# Learning to design a minibinder for an Imm26 family immunity protein

The target is an Imm26 family immunity protein from Pseudomonadota.

Target sequence: MAHDKQDSKKQKYKVGQVLAIPLPDKRFAYGKVFNDLDVGVYDLLSDDIKPVEQVVKHKILFYSAVTSSAVKNGDFLVIGEQKFPDEESAWAPPMVMGINPEDHSDGFLHIAHKGDVRGASPEQATGLDIRVFSQRPDLFVRLIVDRLVEKNNLKYRYAP

Starting binder sequence: SRLKELVEEALKVIEEIKENYEDDPEKIKEKMDELKEILDEAVKLDPKNEKMKRAVKLLEAYYRNKFGWYDVLVFLKNVFKEKEKILNS

This is the structural model for those sequences.
Amino acid sequence: MAHDKQDSKKQKYKVGQVLAIPLPDKRFAYGKVFNDLDVGVYDLLSDDIKPVEQVVKHKILFYSAVTSSAVKNGDFLVIGEQKFPDEESAWAPPMVMGINPEDHSDGFLHIAHKGDVRGASPEQATGLDIRVFSQRPDLFVRLIVDRLVEKNNLKYRYAP
Amino acid sequence: SRLKELVEEALKVIEEIKENYEDDPEKIKEKMDELKEILDEAVKLDPKNEKMKRAVKLLEAYYRNKFGWYDVLVFLKNVFKEKEKILNS
């Protein structure tokens, strides 16, 4: 293991990994890798990186998707792993995509869950977390700041 | 059959994107163009397939930056895997 820290900034990407995610304000947020490129973000902010055993005691505040390169390239730091107790627990909850803020009636809402994406009505989507695929790690960090630091709610609400 | 060939090719392109190009938006777009051509022909050959028609709309949403490539590919894979099972039964 003599060169892992210096010669390779690359990290393996694996479901069950626990991540420390540096924020612009020099604090850390934390995530857990789920199936389907989802990361569950813990309700925890800290000045110093906490051990996995402390991180995993907190609730996951929200889930969303981010490119696996955020982990592979070292943007999000793998600090350990917590295996899921079964295959079903490795899936994020149902999440909604395809929101058109100007016209919720266009019928293009979709729910992602357990490796499936299917069309959905506004009624079916109400109350679900909004899934935002972040193609870059900085986009996911902005989502964390918005939801965890600024405490904005990104759940879908149908308002006729 | 031609439809079976298109389905098999689409599934290969989908896996190629997921395995090789997730950090390469230009290559993803090139491969999505290939999927669009495959899907347009498949819809002509299977015109009552409502899920394939929805796949066309999702791919159009990708081009308009309304959907991310990963979630479009999940939908496309499900549609083509379902059709593959029917064609092989």

All structures and binding outcomes here come from computation, and none has been measured.

## Design 1

True or false: Lys57Gln/Asp71Leu/Phe75Met weakens the binder's predicted hold on the target.

Result: True, and by a wide margin. In the starting binder, Lys57 in helix 3 rests on target Phe108. In helix 4, Asp71 forms a salt bridge with target Arg131 and touches Met97, while Phe75 lies against target His110 and Val117. The variant has no reliable bound structure. Losing the charge pair or the ring could be responsible, but the mutations cannot be judged separately. The start remains the running best.

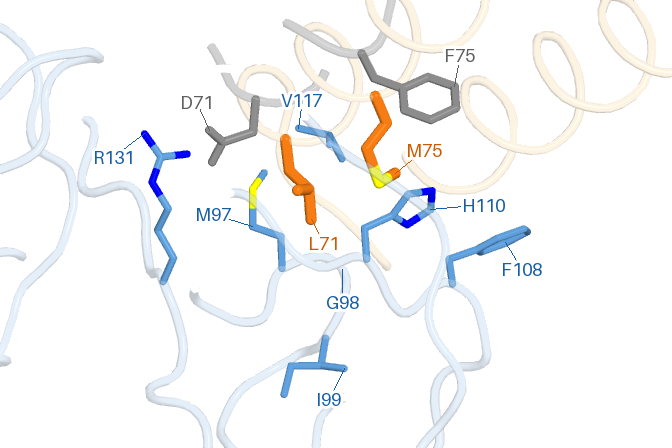
Asp71Leu and Phe75Met near target Met97, His110, Val117 and Arg131, with old side chains gray, new ones orange and target residues blue. These views use one predicted model apiece and draw its polar contacts as dashes; the text goes by what most predictions agree on, which may be fewer bonds.

## Design 2

Relative to the running best, is Lys57Met/Asp71Tyr predicted to bind more tightly or more loosely?

Result: More loosely, with no dependable placement on the target. Tyrosine cannot replace the charge that binder Asp71 offers target Arg131. That is a plausible cause, although binder position 57 also changes. Neither mutation is kept.

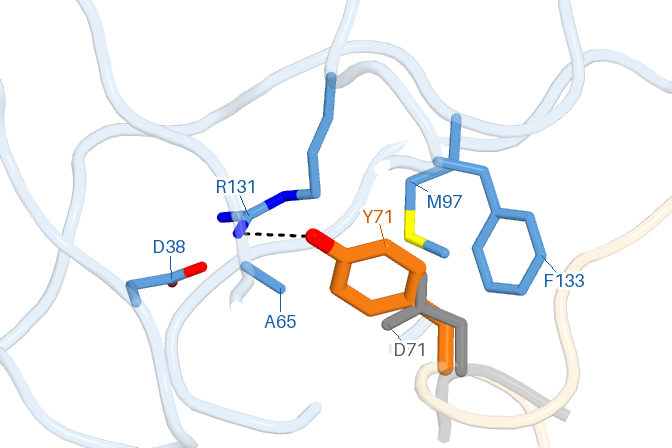
Asp71Tyr beside target Met97, Arg131 and Phe133.

## Design 3

Does Phe67Val make this a weaker binder in the model?

Result: Yes, weaker. Binder Phe67 sits in the loop before helix 4 and packs against target Met97, Gly98 and His110. With valine, the model cannot settle on a complex. The shorter side chain probably covers too little of this patch, and Phe67 stays.

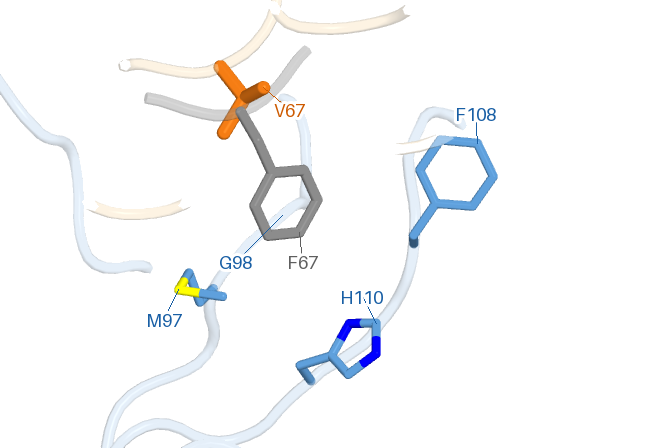
Phe67Val with target Met97, Gly98, Phe108 and His110.

## Design 4

Does Phe67Ser weaken or strengthen predicted binding?

Result: It weakens it greatly, and the bound position is again uncertain. Serine is small and polar, giving up even the nonpolar surface that valine offers. The larger loss suggests that the patch around target Met97 needs hydrophobic bulk. The start is still the running best.

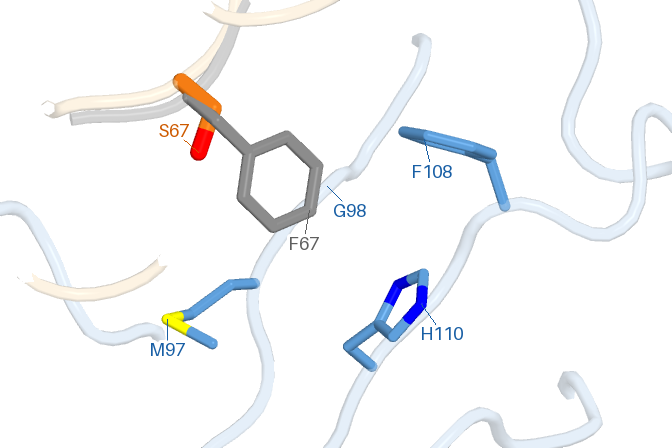
Phe67Ser, overlaid on the earlier design's pose, near target Met97, Gly98, Phe108 and His110.

## Design 5

Is the binder expected to bind better with Lys57Val/Leu58Val/Tyr70Gly?

Result: Yes, better. In helix 3, Val57 only grazes target Phe108, and position 58 moves from target Phe108 and His110 to Val117. In helix 4, Gly70 gives up the tyrosine's hydrogen bond to target Asp36 and its packing on Asp36, Leu37 and Phe133.

Elsewhere, binder Arg54 gains a salt bridge to target Asp116, binder Lys66 reaches target Phe108, and binder Phe67 reaches target Val117. Binder Trp69 loses its hydrogen bond to target Gln135, and binder Val74 leaves target Asp116 and Val117. Smaller side chains may let the binder settle differently, though no single mutation can take the credit. All three enter the running best.

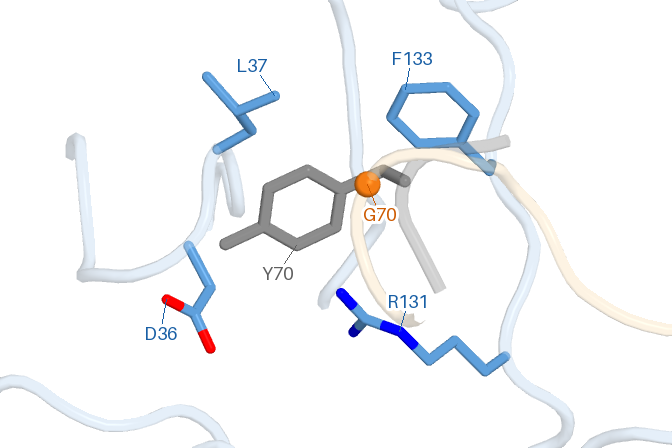
Tyr70Gly beside target Asp36, Leu37, Arg131 and Phe133.

## Design 6

How does predicted affinity change with Phe75Leu?

Result: It falls sharply. Binder Phe75 now lies against target Asp116 and Val117, and the leucine variant has no trustworthy bound structure. Leucine is also hydrophobic, so the ring's size or flat shape seems to matter. Phe75 is retained.

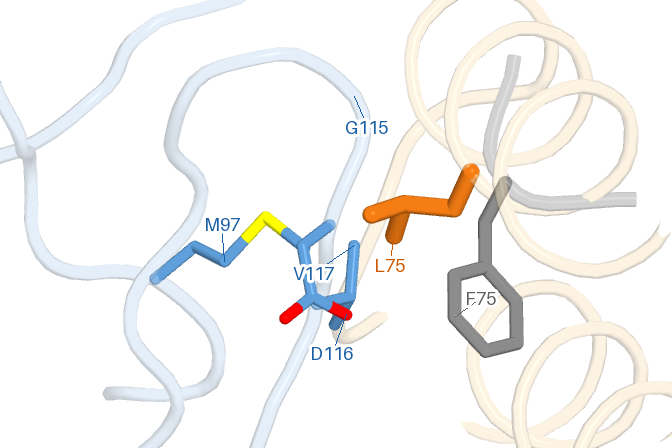
Phe75Leu, overlaid on the earlier design's pose, near target Met97, Gly115, Asp116 and Val117.

## Design 7

True or false: Glu37Lys lowers the binder's predicted affinity.

Result: False, it raises it. Binder position 37, in helix 2, makes no lasting contact with the target as either residue. Binder Val57 now packs on target Phe108, but the contacts do not explain how reversing a charge helps. Lys37 joins the running best.

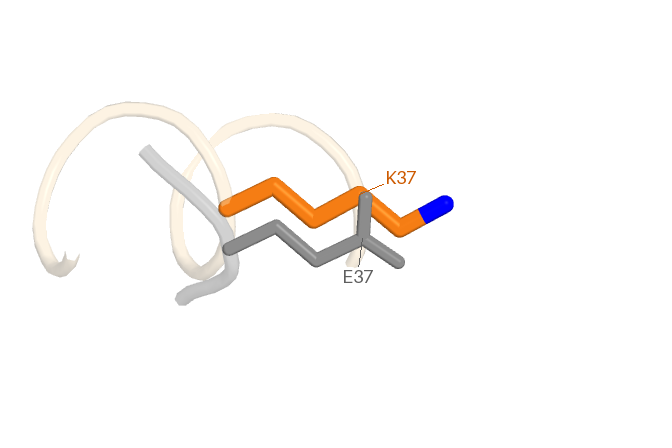
Glu37Lys, with no target residue near enough to be drawn.

## Design 8

Is Val58Leu/Phe67Val/Gly70Ala modelled as a tighter or a looser binder than the running best?

Result: Much looser. Binder Val58 packs on target Val117, whereas Leu58 only brushes it, Met97 and Phe108. Binder Phe67 spans target Met97, Gly98, Phe108 and His110, but Val67 keeps only Met97. Binder Ala70, like the glycine, hardly reaches target Leu37. Design 3 makes the missing ring a likely contributor, though the other mutations may add to the loss. None is carried forward.

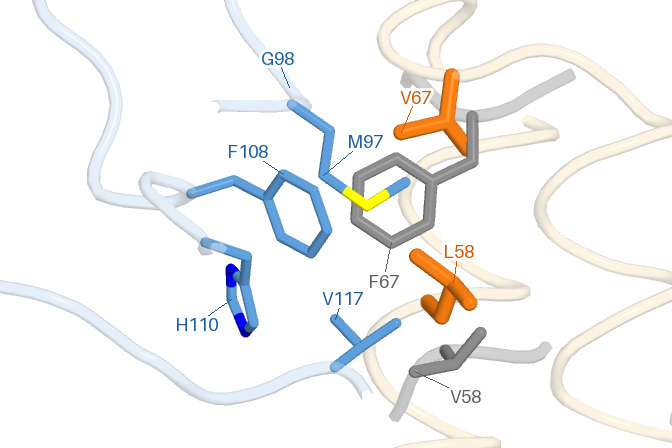
Phe67Val and Val58Leu with target Met97, Gly98, Phe108, His110 and Val117.

## Design 9

Does Asn78Gly make the binder weaker in the prediction?

Result: Yes, weaker. Binder Asn78, in helix 4, rests against target Gly115 and hydrogen-bonds to its backbone. Glycine makes no steady contact, and it also tends to destabilize helices. Either effect could explain the drop, and Asn78 stays.

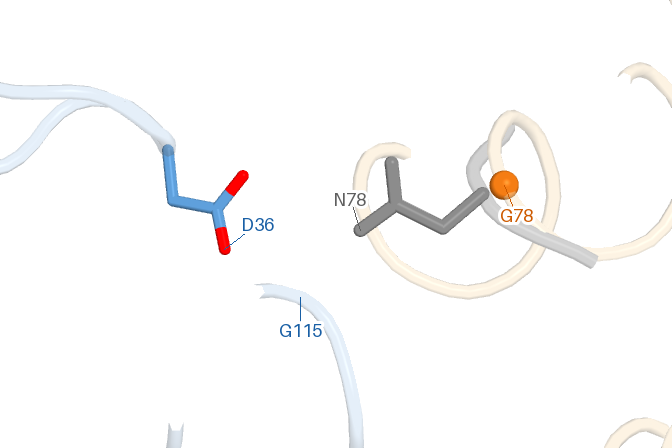
Asn78Gly near target Asp36 and Gly115.

## Design 10

Does Arg54Phe/Gly68Ala/Phe75Met weaken or strengthen computed binding?

Result: It weakens it severely, leaving no convincing complex. Binder Arg54, in helix 3, pairs with target Asp116 and packs on Arg118 despite their like charges. Phenylalanine cannot form that salt bridge. The binder's loop residue Gly68 only skims target Phe133, while replacing binder Phe75 removes the ring that appears important in design 6. With several possible causes, the whole set is dropped.

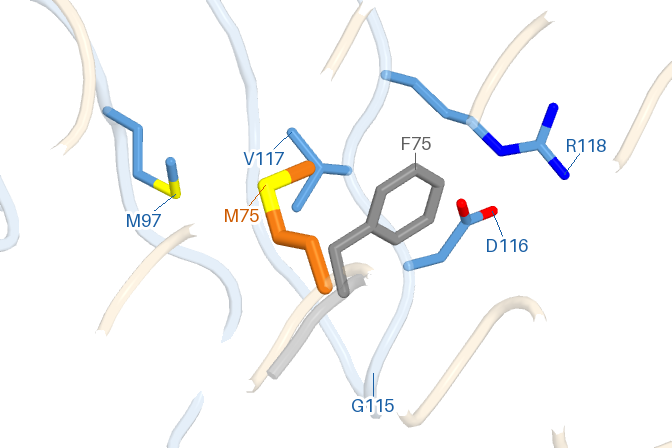
Phe75Met, overlaid on the earlier design's pose, near target Gly115, Asp116, Val117 and Arg118.

## Design 11

Is binding predicted to be better with Gly70Leu?

Result: Yes, better. Binder Gly70 scarcely meets target Leu37 and Phe133. Leucine packs against target Leu37, Ala65, Val66, Thr67 and Gln135, and its backbone hydrogen-bonds to Gln135. It appears to fill a largely nonpolar space that glycine leaves empty.

Other contacts adjust. Binder Trp69 leaves target Phe133 and gains a backbone hydrogen bond to Gln135, and binder Lys51 reaches target Asp116. Binder Glu22 switches its hydrogen bond from target Ser68 to Ser69, which binder Asp23 releases. This design becomes the running best.

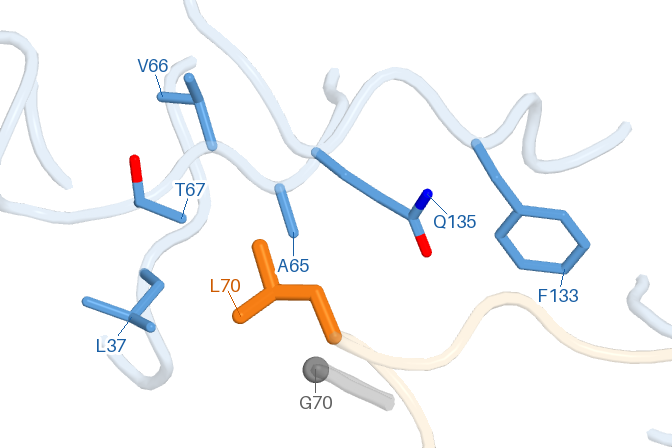
Gly70Leu among target Leu37, Ala65, Val66, Thr67, Phe133 and Gln135.

## Design 12

What happens to predicted affinity with Val58Ala/Leu70Glu?

Result: It drops steeply, and the model cannot place the binder with confidence. Alanine shortens the binder side chain that meets target Val117. Glutamate brings a charge to the site lined by target Leu37, Ala65 and Val66, where burying it would probably be costly. Their shares of the loss are unknown, and both are discarded.

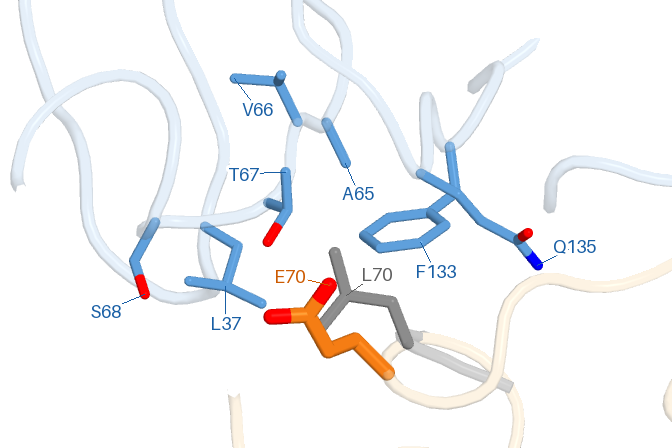
Leu70Glu with target Leu37, Ala65, Val66, Thr67 and Gln135.

## Design 13

True or false: Glu22Phe/Phe67Trp/Val74Asn makes the modelled binding weaker.

Result: True, and the binder sits differently on the target. The binder's loop residue Glu22 touches target Thr67 and hydrogen-bonds to Ser69, whereas Phe22 lies on target Leu37. Binder Trp67 keeps target Met97, His110 and Val117 and hydrogen-bonds to the Gly98 backbone, but loses Phe108 and Phe133. Binder position 74, in helix 4, leaves target Asp36 and Leu37 to pack on Gly115 and hydrogen-bond to its backbone. The new bonds apparently do not make up for what is lost, and the running best stands.

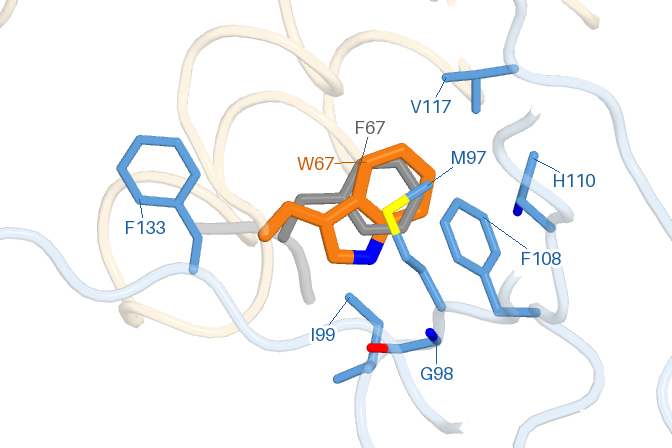
Phe67Trp with target Met97, Gly98, Phe108, His110, Val117 and Phe133.

## Design 14

Compared with the running best, should Trp69Tyr/Asp71Ser/Phe75Gln bind more tightly or more loosely in the model?

Result: Far more loosely. In helix 4, Tyr69 preserves the tryptophan's contacts with target Gln135 but loses Thr67. Binder Ser71 still touches target Phe133 but lacks the salt bridge to Arg131. Binder Gln75 stays on target Asp116 and Val117 and loses Gly115, whose backbone gains a hydrogen bond from binder Asn78. The missing charge pair and ring are both reasonable suspects, and nothing is kept.

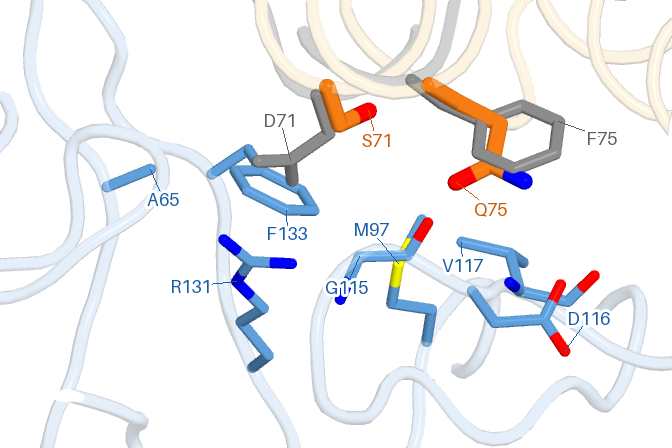
Phe75Gln and Asp71Ser with target Gly115, Asp116, Val117, Arg131 and Phe133.

## Design 15

Does Asp23Val/Glu60Leu make this a weaker binder by prediction?

Result: No, a stronger one. The binder's loop residue Asp23 has a salt bridge to target Arg136, which Val23 replaces with packing on the same residue. Binder position 60, in helix 3, has no steady target contact before or after. Binder Asn78 gains a hydrogen bond to the target Gly115 backbone, while binder Phe67 loses target Val117. These shifts give no clear reason for the gain, nor show which mutation supplies it. Both enter the running best.

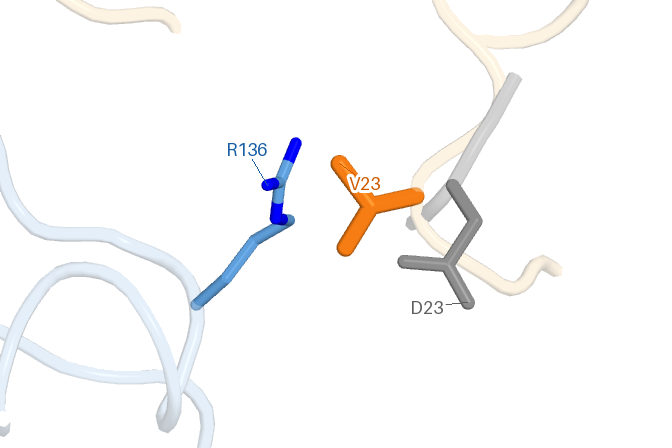
Asp23Val beside target Arg136.

## Design 16

Does Leu70Met weaken or strengthen predicted binding?

Result: It weakens it greatly. Binder Met70 still touches target Val66, Thr67 and Gln135, but loses Leu37, Ala65 and the backbone hydrogen bond to Gln135. Binder Trp69 loses its own bond to Gln135 and its packing on target Thr67, and binder Phe67 leaves target Phe133. Binder Asp71 gains contact with target Met97. Leucine's branched shape probably fits this site better than a flexible, unbranched chain, so Leu70 stays.

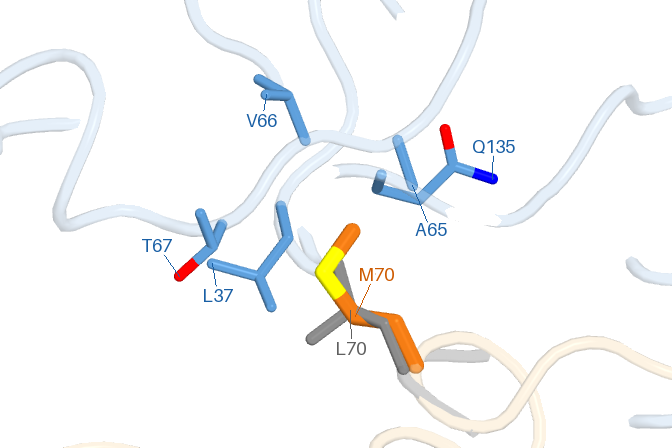
Leu70Met with target Leu37, Ala65, Val66, Thr67 and Gln135.

## The overall best

Design 15 is the best overall, with a confidently modelled interface and far stronger predicted binding than the start. It carries Asp23Val/Glu37Lys/Lys57Val/Leu58Val/Glu60Leu/Tyr70Leu.

Final binder sequence: SRLKELVEEALKVIEEIKENYEVDPEKIKEKMDELKKILDEAVKLDPKNEKMKRAVVVLLAYYRNKFGWLDVLVFLKNVFKEKEKILNS

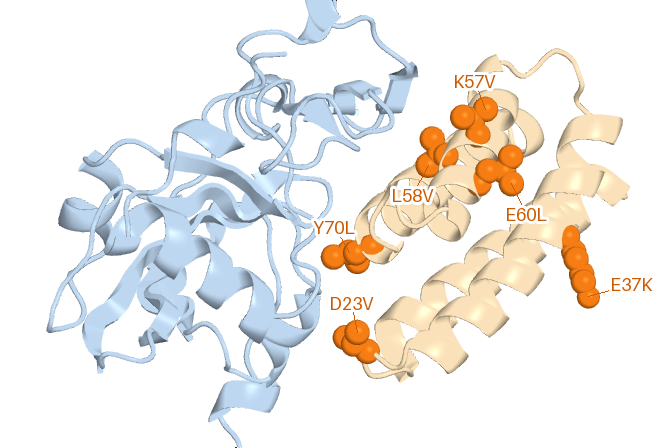
The final complex, with the target pale blue, the binder pale orange and side chains that differ from the start shown as orange spheres.

## What this target wants

The predictions favor a binder anchored by helix 4 and the loop before it. Single mutations give the firmest support to four binder positions: phenylalanine at 67 over target Met97, Gly98, Phe108 and His110; leucine at 70 against target Leu37, Ala65 and Val66; phenylalanine at 75 on target Asp116 and Val117; and asparagine at 78, hydrogen-bonding to the target Gly115 backbone.

The favored design also pairs binder Asp71 with target Arg131 and binder Arg54 with target Asp116, and sets binder Trp69 against target Gln135 and binder Val58 against target Val117. The evidence here is less direct, because these positions change only alongside others. Not every salt bridge seems necessary, since the one to target Arg136 disappears in an improved design.

The predictions argue against shrinking the binder's rings at 67 and 75, putting glycine at 78, or replacing Leu70 with methionine. More tentatively, they discourage a charge at 70 and the loss of the acid at 71. At this interface, side-chain shape appears to matter even among hydrophobic residues of similar size.